The target is an HU family DNA-binding protein from Candidatus Midichloriaceae.

Target sequence: MNKSDFVDGLSKELGKSKAETARLLDSVLKHVVNTVTQNDELQFIGFGTFKKKDIAERKVRTPKGTVAKVRAQKRISFTVGKEFKRIVNGE

Starting nanobody, numbered sequentially along the chain: QVQLVESGGGLVQAGDSLTLSCAASGRISGTYYMGWFRQHPGKEREFVASILSISGSTYYADSVKGRFTISRDDVKNMVYLQMNSLKPEDTAVYYCAAFVRLDPTRLLSFKFYWGQGTQVTVSS

A model of the two together, with the target as the first chain:
């Protein structure tokens, strides 16, 4: 399933056009990204939690036996909520 | 409290058709969707088909697209699964499911209700 298929189904549920539904979805996803950019955590109780963590630069040994740097970066993760897990398991 | 009762399972030959029925009763006013899942021997239940209560939109697993059709009768509170061009790999226990909203003020406040299952066996 891709975004187009998702929007198609959602538009029917909401009783809105596909175009309007796509704009709403884009706005929601943009706001999630902006929130995590500006904060370390975004929690939707039951659904899950987005987190941002700073990962320091480190050195690793490549398969060729040389040393390479892995640059400092931000790691984004999502921890699935309890209700989400329960529902996916048919409970 | 939702009760679901499946019927219509049986033994058929490859290429045959079969219709499953599911009668729903109890507190069904919060039903988001109804659908069918199946369980092969020794496997977890897998999604087959669903129909949304408000929109009537239907969804199918890739393995059954073009062969199975889900429909409903809102007056009788029935859901049907028409299974055409049956294959031996369709052999499973088929379960009716209802996905029901419990608390509209809480995110993901839903519960699954399950029927007892009906056996479908497709011989080669």
């Amino acid at each position: 399933m891709n975004k187009s298929d998702f929007v198609d189904g959602l538009s029917k549920e909401l009783g809105k056009s596909k175009a309007e539904t796509a704009r709403l979805l884009d706005s929601v996803l943009k706001h999630v990204v902006n929130t995590v950019t500006q904060n370390d955590e975004l929690q939707f109780i039951g659904f899950g939690t987005f987190k941002k963590k700073d990962i320091a630069e480190r050195k690793v040994r490549t398969p060729k036996g040389t040393v390479a740097k892995v640059r400092a970066q931000k790691r984004i993760s999502f921890t699935v909520g309890k209700e989400f897990k329960r529902i996916v398991n048919g409970e | 409290q939702v009760q679901l009762v499946e019927s219509g399972g049986g033994l058929v030959q490859a290429g045959d058709s079969l219709t499953l029925s599911c009668a729903a009763s109890g507190r069904i006013s919060g039903t988001y969707y109804m659908g069918w899942f199946r369980q092969h021997p020794g496997k977890e239940r897998e999604f087959v088909a669903s129909i949304l209560s408000i929109s009537g939109s239907t969804y199918y697993a890739d393995s059954v697209k073009g062969r199975f059709t889900i429909s409903r009768d809102d007056v009788k509170n029935m859901v049907y699964l028409q299974m055409n061009s049956l294959k031996p790999e369709d052999t499973a226990v088929y379960y009716c499911a209802a996905f029901v909203r419990l608390d509209p003020t809480r995110l993901l406040s839903f519960k699954f209700y399950w029927g007892q299952g009906t056996q479908v066996t497709v011989s080669s």

All structures and outcomes here are computed predictions, and none has been confirmed by experiment.

## Design 1

The nanobody gets four replacements: G to D at position 30, L to N at 52, L to I at 107 and F to W at 112. This variant is predicted to bind better than the start and becomes the reference, the design that later ones are built on and compared with.

In CDR2, N52 hydrogen-bonds to target E13, where leucine made no lasting contact. In CDR3, I107 shifts from target F47 to F44, while W112 keeps the backbone-to-backbone bond with target E91 and adds a hydrogen bond to the backbone of target I87. D30 stays clear of the interface. The new hydrogen bonds plausibly help, but no single replacement can take the credit.

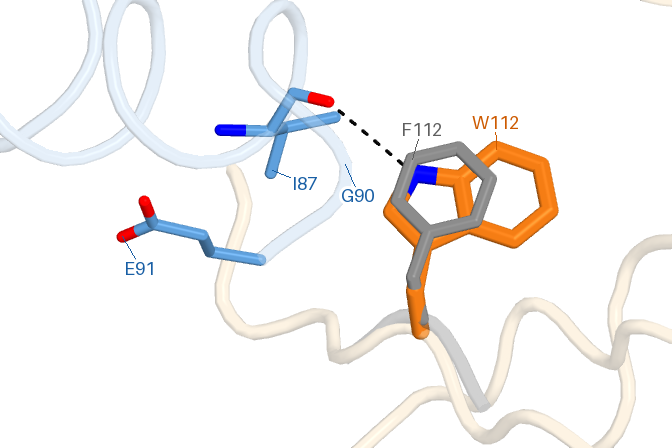
F to W at position 112 beside target I87, G90 and E91, with the old side chain gray, the new one orange and target residues blue. These views use one predicted model apiece and draw its polar contacts as dashes; the description keeps to bonds found in a majority of the models.

## Design 2

This one combines I to P at position 54, F to S at 99, I to V at 107 and F to L at 110. Against the reference, it loses heavily on predicted affinity.

It cannot be placed reliably on the target, so only the old contacts offer clues. Binder I54, F99 and I107 rested against target E13, I87 and F44 respectively, and the backbone of F110 bonded to target R86. Shrinking so many hydrophobic side chains probably removes too much packing.

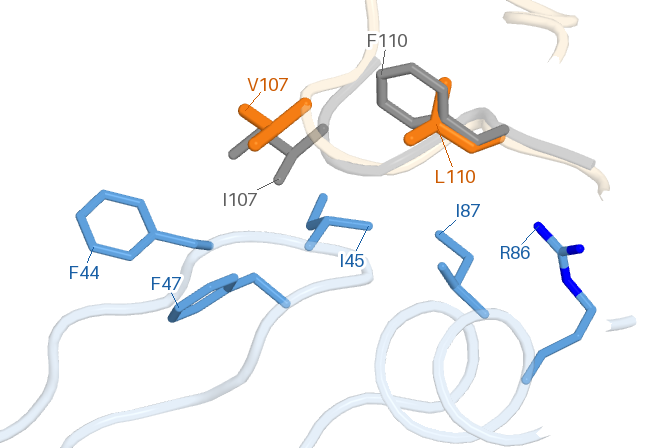
F to L at position 110 and I to V at 107, with target F44, F47, R86 and I87.

## Design 3

Here I to F at position 54 joins I to V at 107. The variant shows sharply reduced binding in the model.

F54 loses the contact isoleucine had with target E13, and the shorter V107 leaves target F44, only grazing I45 and F47. Binder S55 also comes off target K12. A new hydrogen bond from binder Y33 to target E13 apparently cannot make up for the lost packing.

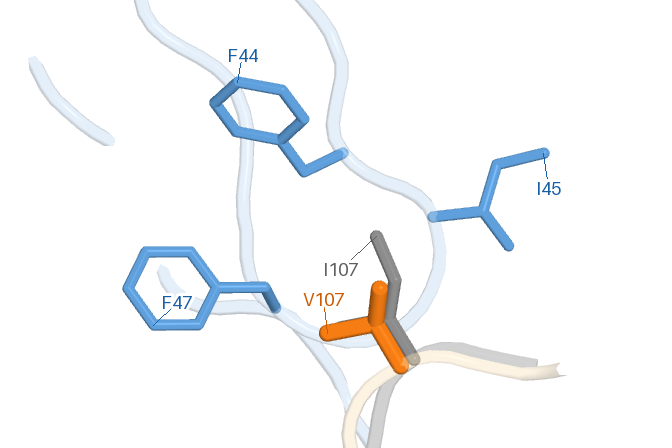
I to V at position 107, near target F44, I45 and F47.

## Design 4

The replacements are I to T at position 28, Y to G at 33, I to L at 107 and W to H at 112. Per the model, they probably impair recognition severely.

No dependable complex emerges. In the reference, I107 and W112 are well engaged, Y33 only brushes target E13, and I28 has no stable contact. Either disturbed CDR3 contacts or a CDR1 loosened by glycine could be responsible.

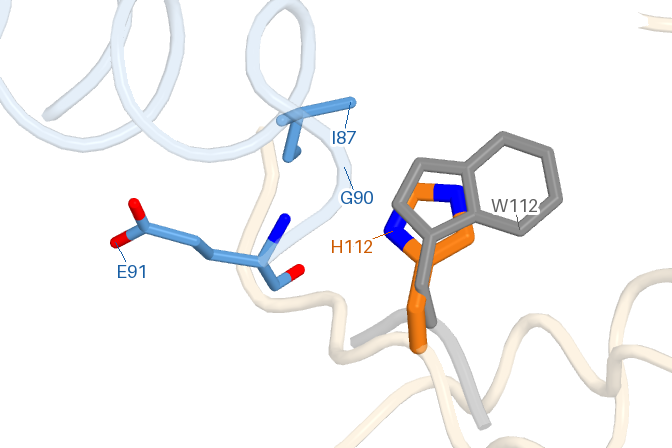
W to H at position 112, alongside target I87, G90 and E91.

## Design 5

Next come L to F at position 108 and F to I at 110. The predicted consequence is greatly weakened binding.

Binder L108 normally nestles among target F47, E83, F84 and I87, and the backbone at 110 bonds to target R86. The variant's placement is uncertain, but a rigid ring may fit the leucine's site poorly, or branched isoleucine may distort the loop.

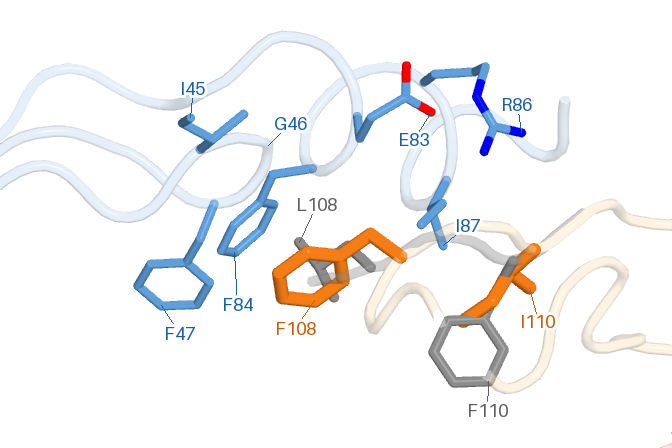
L to F at position 108 and F to I at 110, with target F47, E83, F84, R86 and I87.

## Design 6

Introduced into the reference, F to W at position 99 and L to N at 108 produce a large loss in predicted binding.

Both original side chains touch target I87, and the variant finds no convincing binding mode. A polar amide is probably a poor match for the largely hydrophobic site around 108, though extra bulk at 99 could also hurt.

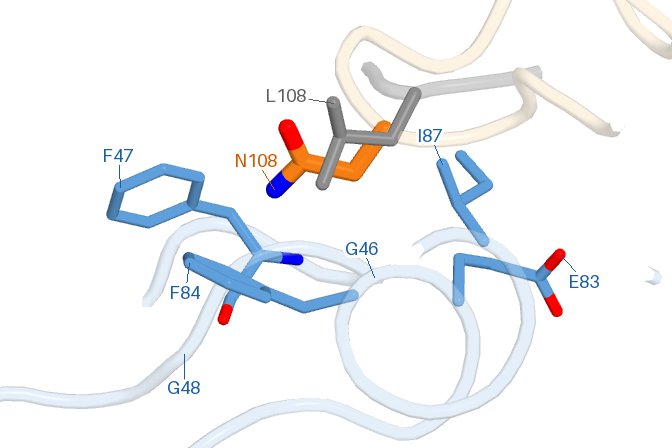
L to N at position 108, laid onto the reference's pose among target F47, E83, F84 and I87.

## Design 7

With N to H at position 52 and K to D at 111, the nanobody is expected to bind far worse.

Its docking is too uncertain to read. Histidine may fail to reproduce the hydrogen bond from N52 to target E13. K111 only skims target R86 and E91, but reversing its charge near the acidic E91 could introduce repulsion.

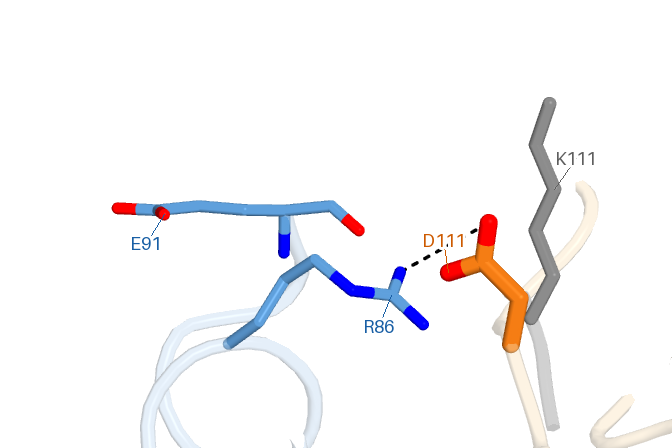
K to D at position 111, next to target R86 and E91.

## Design 8

This design pairs Y to H at position 32 with L to T at 108. It falls far behind the reference on computed affinity.

In CDR1, Y32 both lies against target E13 and hydrogen-bonds to it, and the shorter histidine may not reach. Threonine would offer target F47, F84 and I87 less hydrophobic surface than leucine. With no trustworthy structure, both explanations stay open.

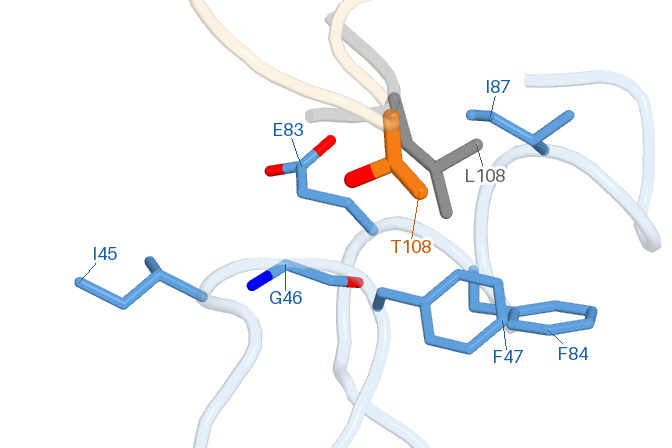
L to T at position 108, surrounded by target F47, E83, F84 and I87.

## Design 9

The only replacement is L to Y at position 108. The variant shows drastically reduced predicted binding.

This change alone is enough to leave the nanobody without a well-defined position on the target. The likely reading is that the site formed by target F47, E83, F84 and I87 suits a compact aliphatic side chain better than a large ring with a polar tip.

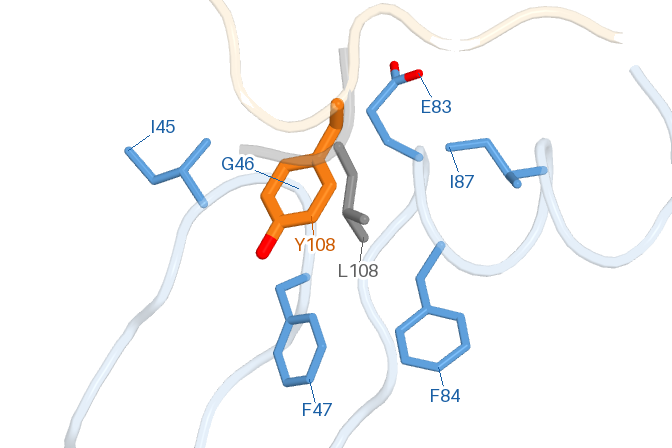
L to Y at position 108, with target F47, E83, F84 and I87.

## Design 10

Another single replacement: Y to K at position 32. According to the model, it probably impairs recognition of the target.

K32 forms a salt bridge with target E13, and binder Y33 gains a hydrogen bond to the same residue. However, the ring's packing goes, as do contacts from binder S55 to target K12 and binder L108 to target E83. Matching a charge seems worth less here than tyrosine's mix of packing and hydrogen bonding.

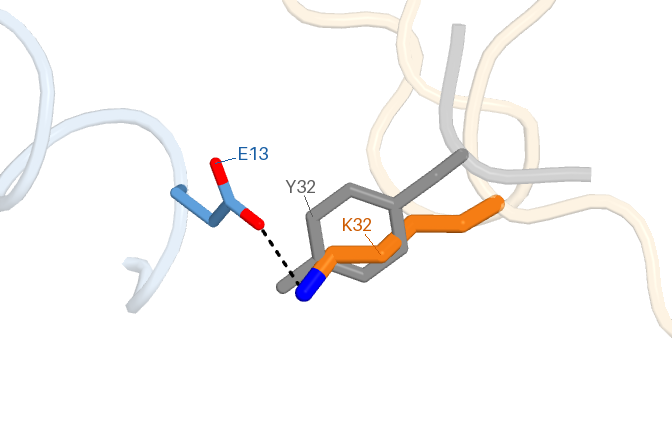
Y to K at position 32, beside target E13.

## Design 11

L to Y at position 108 returns with W to D at 112. The computed consequence is much weaker binding.

No credible complex is found, as with Y108 alone. Aspartate would also remove tryptophan's packing and put a negative charge near target E91, but any added cost cannot be separated out.

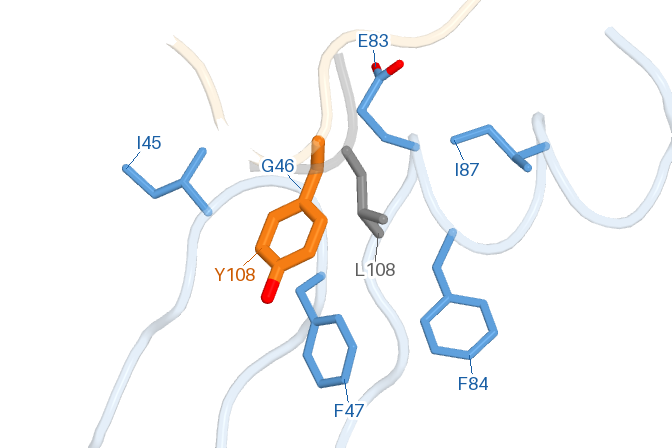
L to Y at position 108, overlaid on the reference's pose with target F47, E83, F84 and I87.

## Design 12

Introduced into the reference, F to L at position 99 produces a gain in predicted binding. This design becomes the new reference.

Both side chains sit against target I87, so the contacts do not explain the gain. Perhaps the smaller, more flexible leucine fits more easily at the base of CDR3.

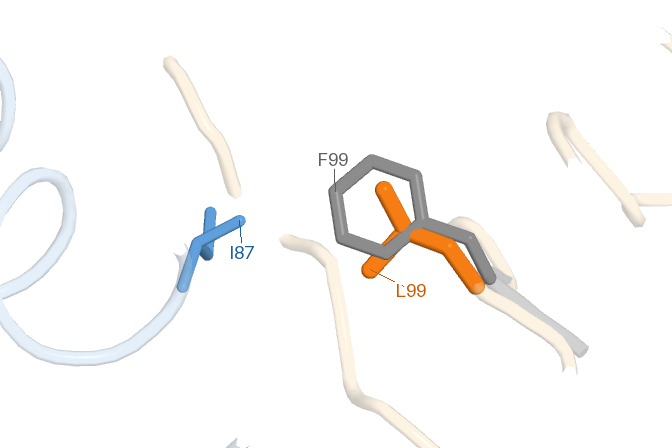
F to L at position 99, next to target I87.

## Design 13

The replacements are S to D at position 29, S to T at 57, I to L at 107 and W to H at 112. The variant is predicted to bind about as well, and the reference stays.

D29 and T57 remain peripheral. L107 reaches both target F44 and F47, although binder L108 loses target I87. H112 keeps the backbone pairing with target E91, and its other hydrogen bond moves from the target backbone at I87 to that at E91. These changes may offset each other. That casts suspicion on the CDR1 replacements in design 4, though the surrounding sequence differs.

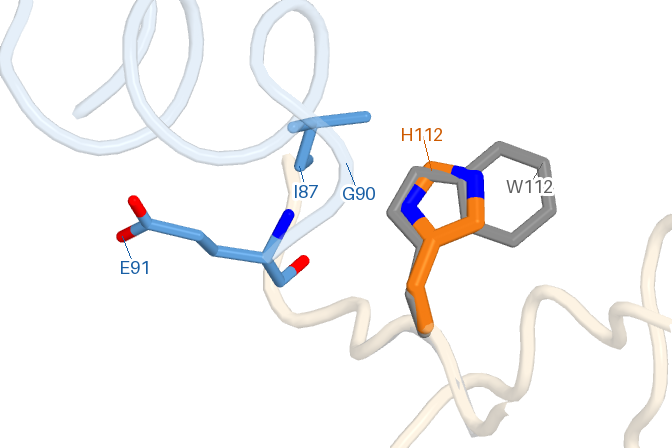
W to H at position 112, with target I87, G90 and E91.

## Design 14

Here the pair is T to I at position 31 and S to G at 109. Against the reference, the variant wins on predicted affinity, and both replacements are carried forward.

Neither position holds a contact with the target before or after, so the effect is presumably indirect. Glycine might let CDR3 bend more comfortably between L108 and F110, but its contribution is not isolated.

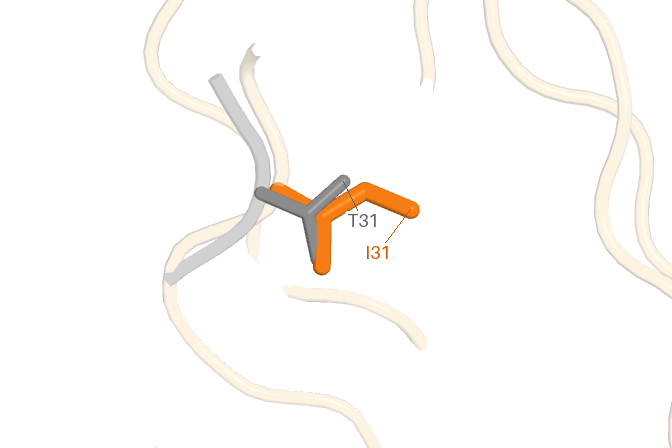
T to I at position 31, with no target residue near enough to draw.

## Design 15

This variant carries S to N at position 55 and F to H at 110. It shows strongly reduced binding in the prediction.

N55 trades serine's packing against target K12 for a hydrogen bond to that residue's backbone, and neighboring I54 loses target E13. H110 retains the backbone bond to target R86 but gives up phenylalanine's contact with target I87. As in design 3, an added hydrogen bond does not appear to repay lost packing.

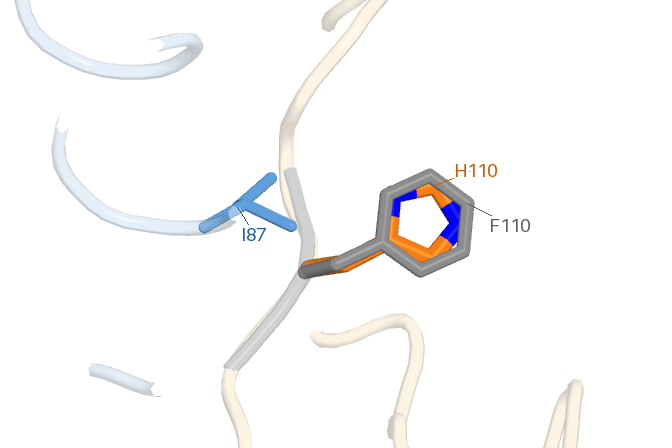
F to H at position 110, beside target I87.

## Design 16

S to W at position 57 is combined with L to Y at 108. Per the model, the pair probably impairs recognition by a wide margin.

W57 spreads over target D8, G9 and K12, where serine hardly reached K12, and binder Y59 picks up target M1. Y108 keeps target F47 and E83 and gains G46 and a backbone bond to R86, but leaves F84 and I87. Binder I107 also loses target F44. Given design 9, tyrosine is the likelier cause, and extra contacts elsewhere do not rescue it.

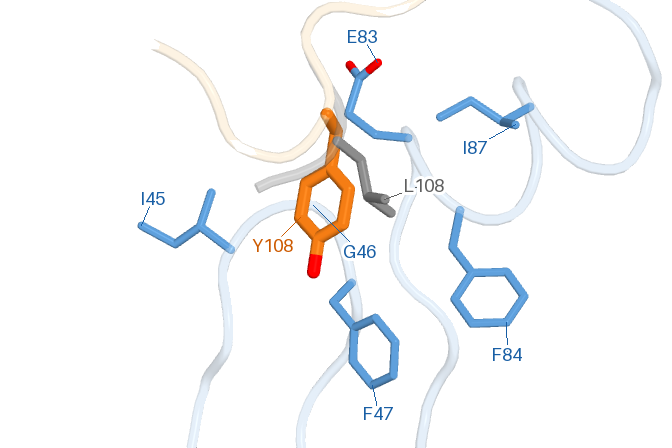
L to Y at position 108, among target G46, F47, E83, F84 and I87.

## What the target wants

The best overall is design 14, predicted to bind far better than the start, with moderate confidence in its modelled interface.

Final sequence: QVQLVESGGGLVQAGDSLTLSCAASGRISDIYYMGWFRQHPGKEREFVASINSISGSTYYADSVKGRFTISRDDVKNMVYLQMNSLKPEDTAVYYCAALVRLDPTRILGFKWYWGQGTQVTVSS

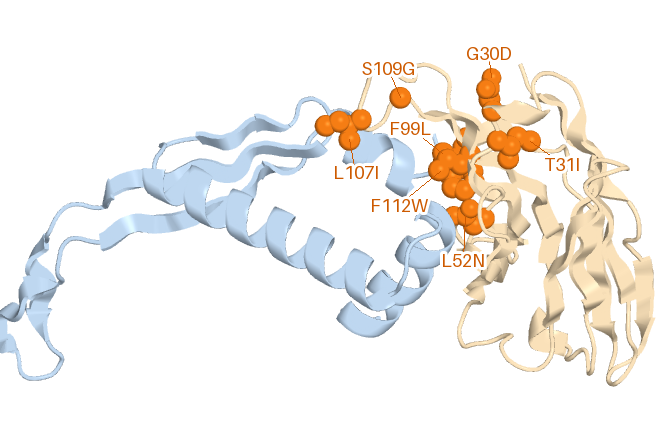
The whole final complex, with the target pale blue, the binder pale orange and side chains that differ from the start as orange spheres.

The predictions favor a hydrophobic CDR3 fitted to target F44, F47, F84 and I87. Leucine at binder position 108 looks central, since every design that replaces it does far worse, although only tyrosine is tested alone. Leucine is preferred over phenylalanine at 99, isoleucine or leucine appears acceptable at 107, and phenylalanine at 110 covers target I87 while its backbone bonds to target R86.

Near the target's C-terminus, the favored designs have tryptophan at 112, or possibly histidine: a ring that can both pack and hydrogen-bond. Framework W114 holds target G90 and binder R106 forms a salt bridge with target E83, though neither is varied. On the helix bearing target K12 and E13, the predictions favor hydrogen bonds from binder Y32 and N52, supported by packing from Y32, I54 and S55.

They argue against aromatic or polar side chains at 108 and lysine at 32, and more tentatively against valine at 107 or replacing F110. More broadly, they disfavor giving up existing packing to gain a hydrogen bond or salt bridge.